# A minibinder against a Panacea domain protein

The target was the antitoxin SocA-like Panacea domain-containing protein from Bacteroidota.

Target sequence: MFDIDKSKAINSMLFVLNQLGAEKSDAHKVFKILYFADQKHLVNYGRPITGDTYVKMEYGPVPSFLRNVSEGNEKEGLINKTNKHFLTTSYQYDEEDLSESEVECLKEAIAENKDISFKKLTEKSHDSAWQNAQWRIDYLAMAKAVTNNPDILNYIKINALNEQMCF

Starting binder, the first reference: MKELRRRLENRFDKLVIIVINGKPFWIEVGRGAALVTAPNGAVGIAEIKSPEDLERALEIVRNMRRFRALKVSEAGIERIREVIERYLR

Structure prediction before any mutation:
């Protein structure tokens, strides 16, 4: 449907880490904020920020490429775990890699979710897209979890097809 | 188009949906750029640094085969122009 933008994905995660305090940067919270930010941009602008592959996990959606980054599998030293669950970075996000609309959606997702407990955040992330997925969560399903507007849903479909085609 | 769209997407900060002839058109606009998506998937995209750039872009859209198939009137084109002018930064 949508292809990942690895630069935007990495810088989105760096943005979230740069904005959260160390005590709020557990991996679960970071990944759910990224999920909700992608969802916001998708329905407000017709395309995601990261395009990462979200997979269905017990405690909610998890972005697969960014999980690998957080575990040191894709980019050594970029993201470190201070214990089993908390993430840190010494890097700043690159302002040139994120648009104003993407930063807006990230800021909104952070503000709405930074102070929510693990349990409440999990429950919020168990939306219809997560519930109806077998393993990979579809971007159109992510949009349908938050909007019934057929014009937005149709635009998302068109954008997903156009991303795969040259005219 | 795919490469151009990807380069300009970072400039868009507003999505506006308008209805022309009962069908939705999607207009993205932002800093010095606009993109129009028609209900049949026709896409027109332009970098707009001056009023002359907008007029040139609208003329290109008017002459696109897939856009002409939608038979959008000049009033419809004016609605598209007005949205772009309102939100262009």
């Amino acid at each position: 449907m949508f292809d990942i933008d690895k630069s935007k994905a990495i810088n989105s995660m760096l943005f979230v880490l740069n904005q959260l305090g160390a005590e709020k940067s557990d991996a679960h919270k970071v990944f759910k904020i990224l999920y909700f930010a992608d969802q916001k941009h998708l329905v407000n602008y017709g395309r995601p920020i990261t395009g990462d592959t979200y997979v269905k996990m017990e405690y909610g959606p998890v972005p697969s490429f960014l999980r690998n980054v957080s575990e040191g599998n894709e980019k050594e030293g970029l993201i470190n775990k201070t214990n089993k669950h908390f993430l840190t970075t010494s890097y700043q996000y690159d302002e040139e890699d994120l648009s104003e609309s993407e930063v807006e959606c990230l800021k909104e997702a952070i503000a709405e979710n930074k102070d929510i407990s693990f349990k409440k955040l999990t429950e919020k992330s168990h939306d219809s897209a997560w519930q109806n997925a077998q393993w990979r969560i579809d971007y159109l399903a992510m949009a349908k979890a938050v909007t019934n507007n057929p014009d937005i849903l149709n635009y998302i479909k068109i954008n997903a097809l156009n991303e795969q085609m040259c005219f | 188009m795919k490469e151009l769209r990807r380069r300009l997407e970072n400039r868009f900060d507003k999505l506006v949906i308008i209805v022309i002839n009962g069908k939705p058109f999607w207009i993205e606009v932002g800093r010095g750029a606009a993109l129009v998506t028609a209900p049949n998937g026709a896409v027109g995209i332009a970098e707009i640094k001056s009023p002359e750039d907008l007029e040139r872009a609208l003329e290109i859209v008017r002459n696109m085969r897939r856009f002409r198939a939608l038979k959008v009137s000049e009033a419809g084109i004016e609605r598209i122009r007005e949205v772009i002018e309102r939100y262009l930064r």

All structures and effects on binding were computed predictions, not measurements.

## The binder's first helix and the interface rim

The first variant carried Ser73Asp, in a binder loop where serine had no lasting contact with the target. The predicted binding call was a large loss. Aspartate made no steady contact either, so the contacts did not explain the result.

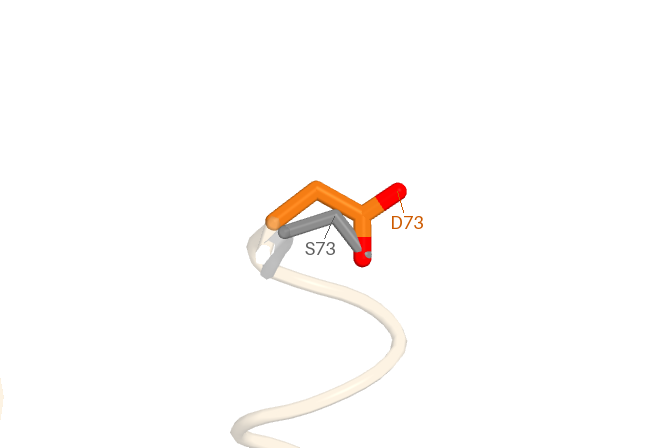
Ser73Asp, with the old binder overlaid on the new pose, the old side chain gray and the new orange; target residues, blue elsewhere, were too distant to draw. Only one of the repeated predictions is pictured each time, with dashes for its possible hydrogen bonds; the description keeps to bonds found in a majority of the models.

Ala38Lys and Arg66Lys changed residues that grazed target Ile158 and Phe167, respectively. With both introduced, the computed verdict was severe impairment. The binder could not be placed reliably. Lysine may have been too long and polar for position 38, though neither substitution was tested alone.

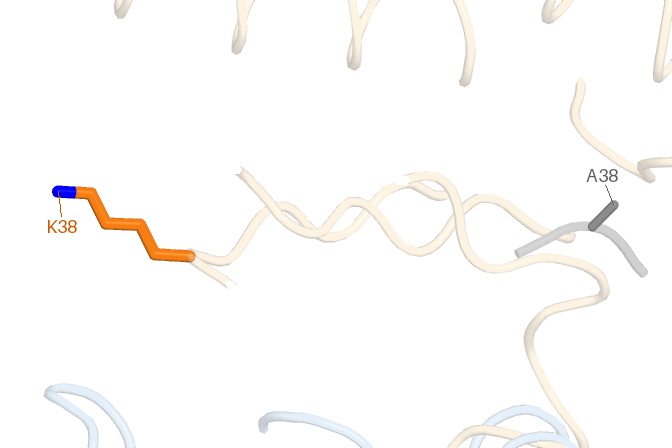
Ala38Lys overlaid on the reference pose, with no target residue near enough to draw.

Lys2Asp reversed the charge of a first-helix residue that rested against target Cys166. Its predicted effect was strongly unfavorable. No dependable pose emerged, perhaps because aspartate lacked lysine's reach and positive charge.

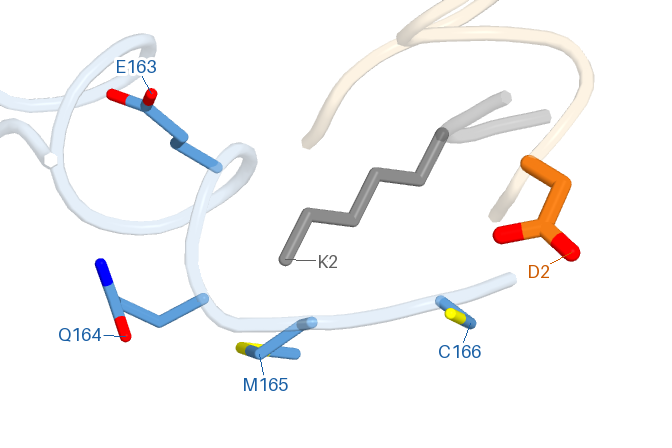
Lys2Asp on the reference pose, beside target Glu163 through Cys166.

Lys2Ser shortened the same residue, while Glu28Ala removed a second-strand side chain that formed a salt bridge with target Arg47 and a hydrogen bond with target Tyr155. Introduced into the reference, they produced a large loss in modelled binding. The pose became uncertain, plausibly because neither short replacement could keep the old contacts.

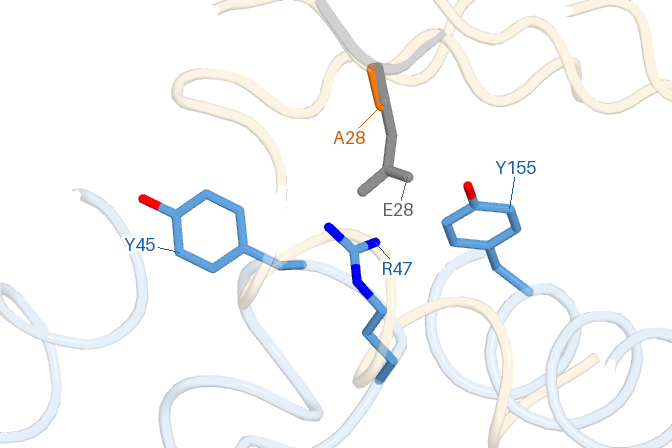
Glu28Ala on the reference pose, with target Tyr45, Arg47 and Tyr155.

Ala38Ile and Arg66Met revisited the light contacts with target Ile158 and Phe167. Recognition of the target was predicted to deteriorate sharply, and no clear binding mode remained. Hydrophobic replacements had fared as lysines did, suggesting a need for alanine at 38, arginine at 66, or both.

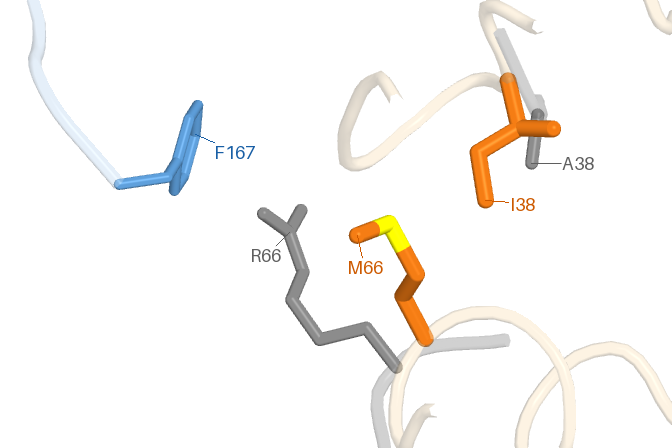
Arg66Met and Ala38Ile on the reference pose, with target Phe167.

Next came Ala38Ser, beside target Ile158, with Gly41Gln, where glycine had brushed target Ile158 and Asn162. Predicted call: greatly reduced binding. The complex had no reliable arrangement. Added bulk or polarity near Ile158 may have prevented a close approach.

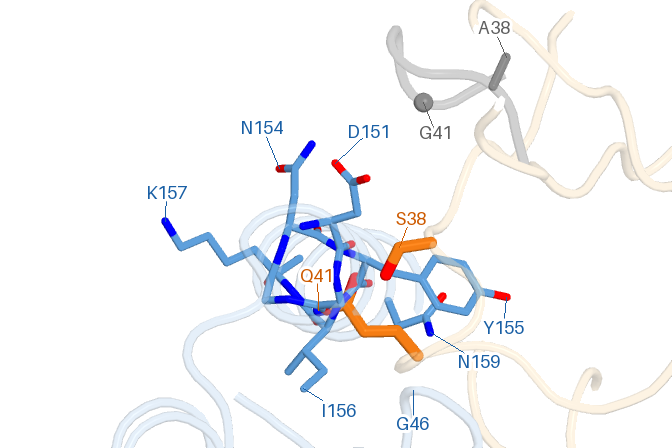
Gly41Gln and Ala38Ser on the reference pose, with target residues including Asp151, Asn154 and Tyr155.

Lys2Ala trimmed the side chain lying against target Cys166. The computed call was a large loss of binding, with no trustworthy pose. Since neutral alanine also fared badly, the earlier aspartate result probably reflected losing lysine, beyond any repulsion.

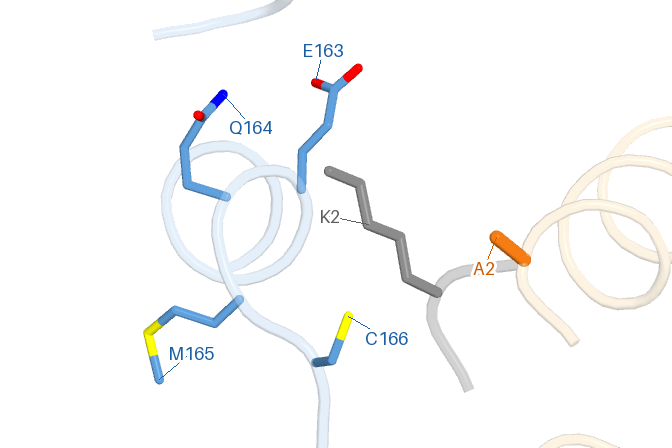
Lys2Ala on the reference pose, beside target Glu163 through Cys166.

## The sheet facing target Asp151 and Tyr155

Val19Tyr and Ala46Val altered the first and fourth strands, where neither original residue steadily touched the target. With both introduced, the predicted verdict was improvement, and this variant became the reference. Binder Tyr19 lay against target Asp151 and hydrogen-bonded to it, while Val46 made no steady contact. Binder Lys2 and Arg6 gained salt bridges to target Asp3 and Glu163, respectively, and binder Asn10 lost its packing against target Ser99. Tyrosine's reach and hydroxyl offered a likely explanation, although Val46 might have helped through the fold.

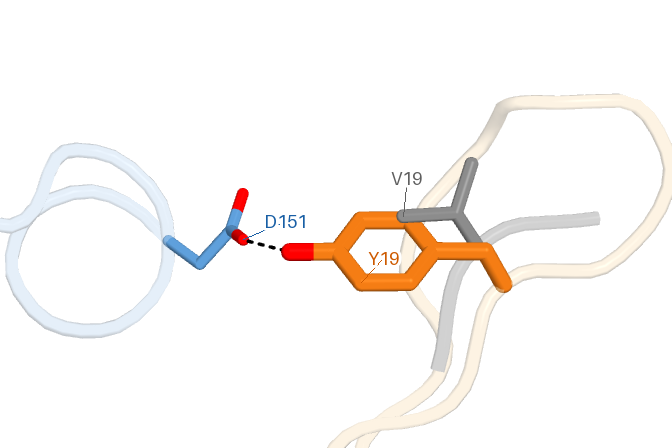
Val19Tyr beside target Asp151.

Ile17Glu changed a residue that skimmed target Asp151, and Glu28Ile replaced the partner of target Arg47 and Tyr155. The modelled effect on binding was strongly unfavorable. No pose could be assigned with confidence. The pair probably put like charges together at Asp151 while deleting the polar bonds of binder Glu28.

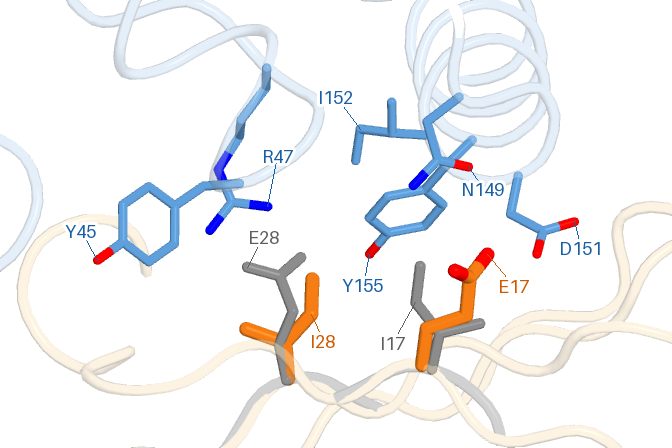
Glu28Ile and Ile17Glu on the reference pose, with target residues including Arg47, Asp151 and Tyr155.

Arg5Leu removed a hydrogen bond donor to target Asn159 that also sat near the like charge of target Arg47. Alongside it, Thr37Tyr enlarged a residue resting on target Tyr155. In the reference, they produced a large predicted loss of binding and left the pose unresolved. The lost bond or crowding at position 37 may have outweighed any relief of repulsion.

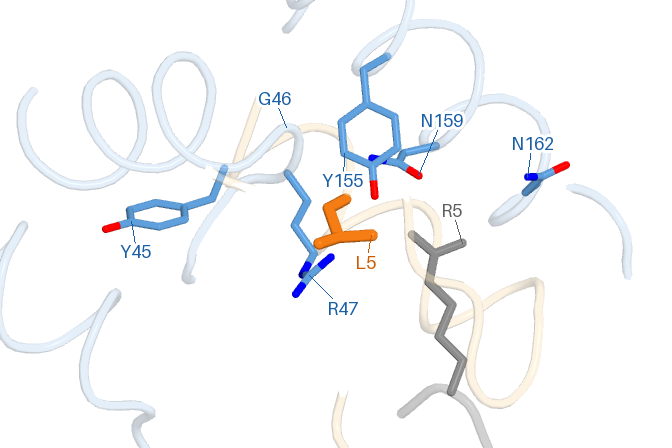
Arg5Leu on the reference pose, with target residues including Arg47, Tyr155 and Asn159.

## Charges around target Arg47 and Glu100

Glu9Asn replaced a first-helix residue that leaned on target Arg47 and formed a salt bridge with it. Recognition was predicted to improve, and the substitution joined the reference. Binder Asn9 only grazed target Lys8, and the bridge from binder Arg6 to target Glu163 also disappeared. These contacts did not explain the gain, though removing negative charge near target Glu102 might have helped.

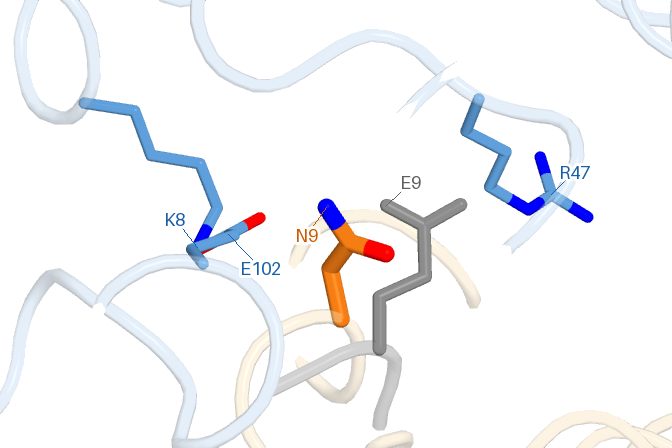
Glu9Asn with target Lys8, Arg47 and Glu102.

Arg89Pro was examined next, at the binder's C-terminus, where arginine formed a salt bridge with target Glu100. Predicted call: reduced binding. Proline held no lasting contact, so the missing charge pair was the likely cost.

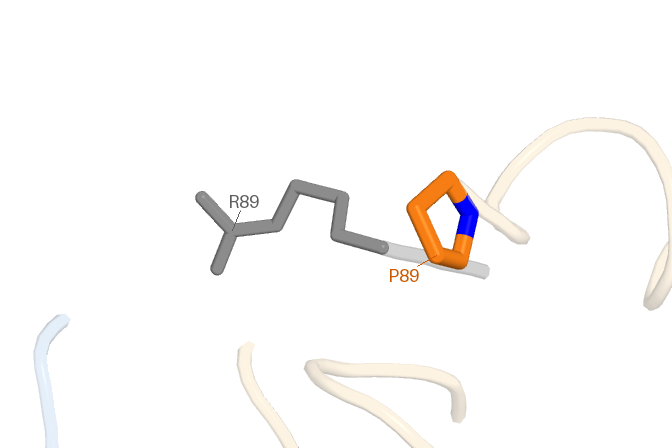
Arg89Pro, with the old binder overlaid on the new pose and no target residue near enough to draw.

## The aromatic patch and its polar flanks

Lys2Arg changed the partner of target Asp3 and Cys166. With it, Trp26Phe shrank a second-strand ring that hydrogen-bonded to the backbone of target Asp151 and covered that residue, Asn154, Tyr155 and Ile158. The computed binding call was a large loss. Binder Arg2 kept the Asp3 salt bridge but left Cys166, and binder Phe26 retained only packing against Asp151 and Tyr155. Losing the indole's breadth and NH group probably mattered, though Arg2 could have contributed.

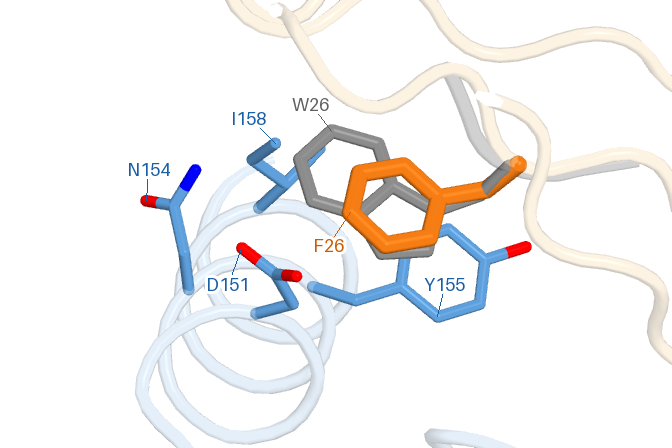
Trp26Phe with target Asp151, Asn154, Tyr155 and Ile158.

Leu15Phe and Tyr19Trp enlarged first-strand residues, the leucine nestled against target Tyr45 and Tyr155 and the tyrosine bonded to target Asp151. With both introduced, the predicted verdict was severe impairment. The binder's placement was uncertain. Either larger side chain may have fitted poorly, and tryptophan lacked tyrosine's hydroxyl.

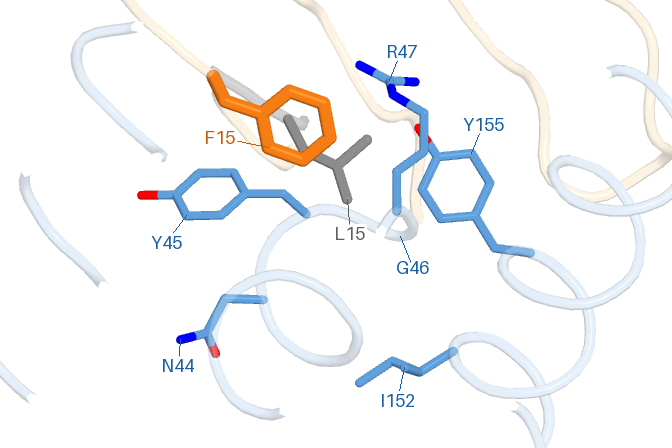
Leu15Phe with target residues including Tyr45, Ile152 and Tyr155.

Leu35Gln, at a third-strand position lightly touching target Arg47 and Tyr155, came with Ser73Asp in the noncontacting loop. The modelled effect on binding was favorable, and both entered the reference. Binder Gln35 kept the same faint contacts, and Asp73 made no steady ones. Glutamine may have suited the polar surroundings, but the contacts did not explain why Ser73Asp, so costly alone in the starting binder, was now tolerated.

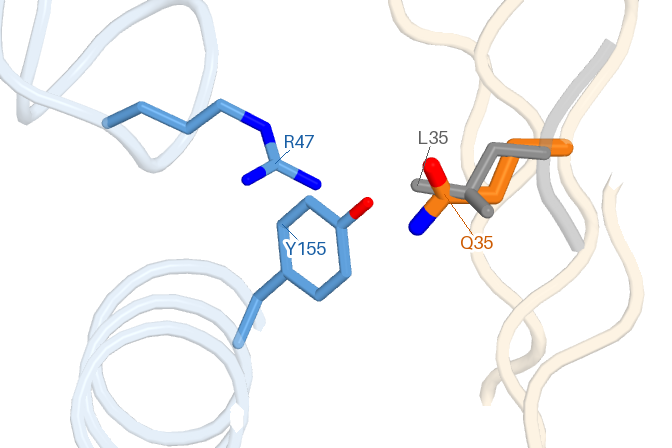
Leu35Gln with target Arg47 and Tyr155.

Leu15Ile reshaped the side chain against target Tyr45 and Tyr155, and Tyr19Phe removed the hydroxyl bonded to target Asp151. Introduced into the reference, they produced a large loss in predicted binding. Binder Ile15 still met both tyrosines, but Phe19 scarcely reached Asp151. Binder Trp26 also lost its hydrogen bond to the Asp151 backbone, and binder Arg5 its packing against target Arg47. The hydroxyl may have helped seat the sheet, although isoleucine's branching could also have shifted it.

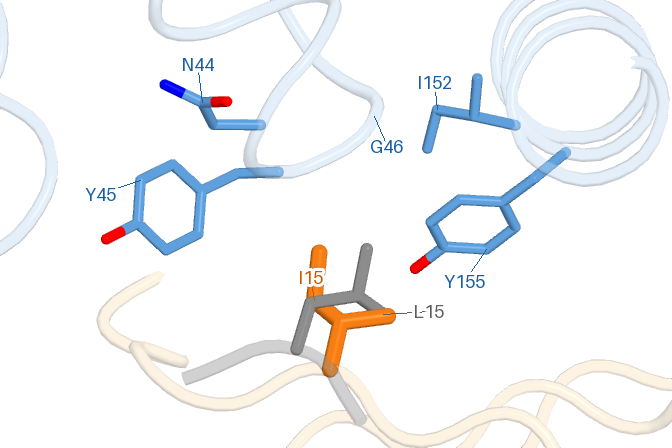
Leu15Ile with target residues including Tyr45, Ile152 and Tyr155.

Asn10Trp replaced a first-helix residue that hydrogen-bonded to target Lys8 and the backbone of target Glu96 while resting against Asp97. Recognition was predicted to deteriorate sharply. Tryptophan merely brushed target Glu96 and Ser99, suggesting that a bulky ring could not replace the small amide's hydrogen bonding.

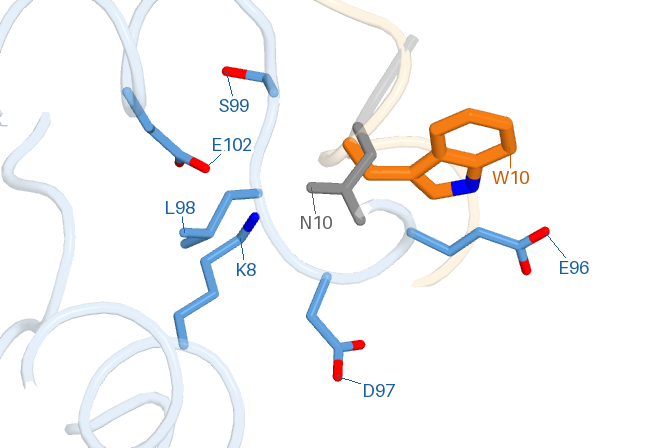
Asn10Trp with target residues including Lys8, Glu96, Asp97 and Ser99.

Trp26Leu removed the indole spanning target Asp151, Asn154, Tyr155 and Ile158, and Ala75Glu changed a fourth-helix residue without steady target contact. Predicted call: greatly reduced binding. No convincing pose was found. Leucine, like phenylalanine, lacked the indole's size and hydrogen bond donor, a plausible cause that could not be separated from Ala75Glu.

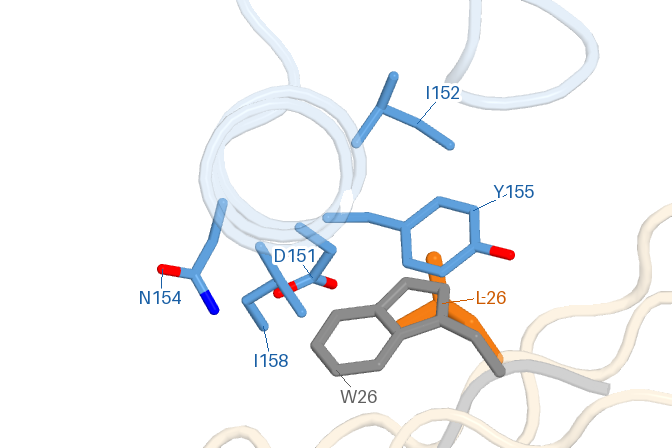
Trp26Leu with target Asp151, Ile152, Asn154, Tyr155 and Ile158.

## The whole interface

The best design carried Glu9Asn, Val19Tyr, Leu35Gln, Ala46Val and Ser73Asp. Its predicted binding was far better than the starting binder's, and its interface was modelled with confidence.

Final sequence: MKELRRRLNNRFDKLVIIYINGKPFWIEVGRGAAQVTAPNGAVGIVEIKSPEDLERALEIVRNMRRFRALKVDEAGIERIREVIERYLR

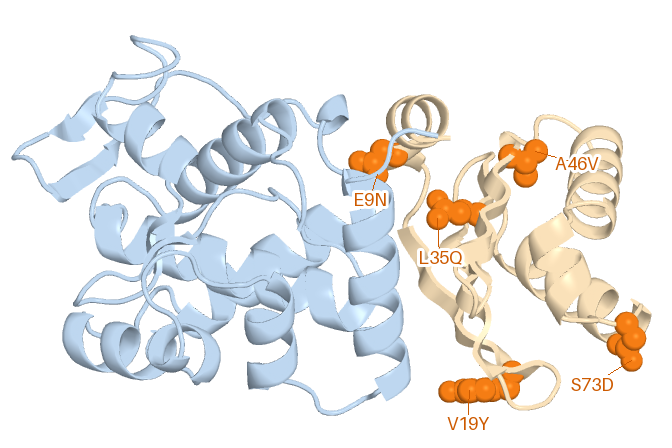
The final complex, with the target pale blue, the binder pale orange and side chains that differed from the start as orange spheres.

The predictions favored a sheet that presented aromatic hydrogen bond donors, binder Tyr19 and Trp26, to target Asp151. Around target Tyr155, they favored moderately sized packing residues, binder Leu15 and Thr37, and an acid, Glu28, that also paired with target Arg47. On the flanks, they favored positive binder Lys2 and Arg89 opposite target Asp3 and Glu100, and small amides at binder positions 9 and 10 near target Lys8.

Single substitutions argued against shortening binder Lys2, putting a bulky ring at Asn10 or replacing Arg89 with proline. Paired substitutions argued, less specifically, against shrinking Trp26, removing the Tyr19 hydroxyl or Glu28 charge, and enlarging binder positions 15, 37, 38 or 41. Salt bridges had to be judged individually, since predicted binding improved when the one from binder Glu9 was given up.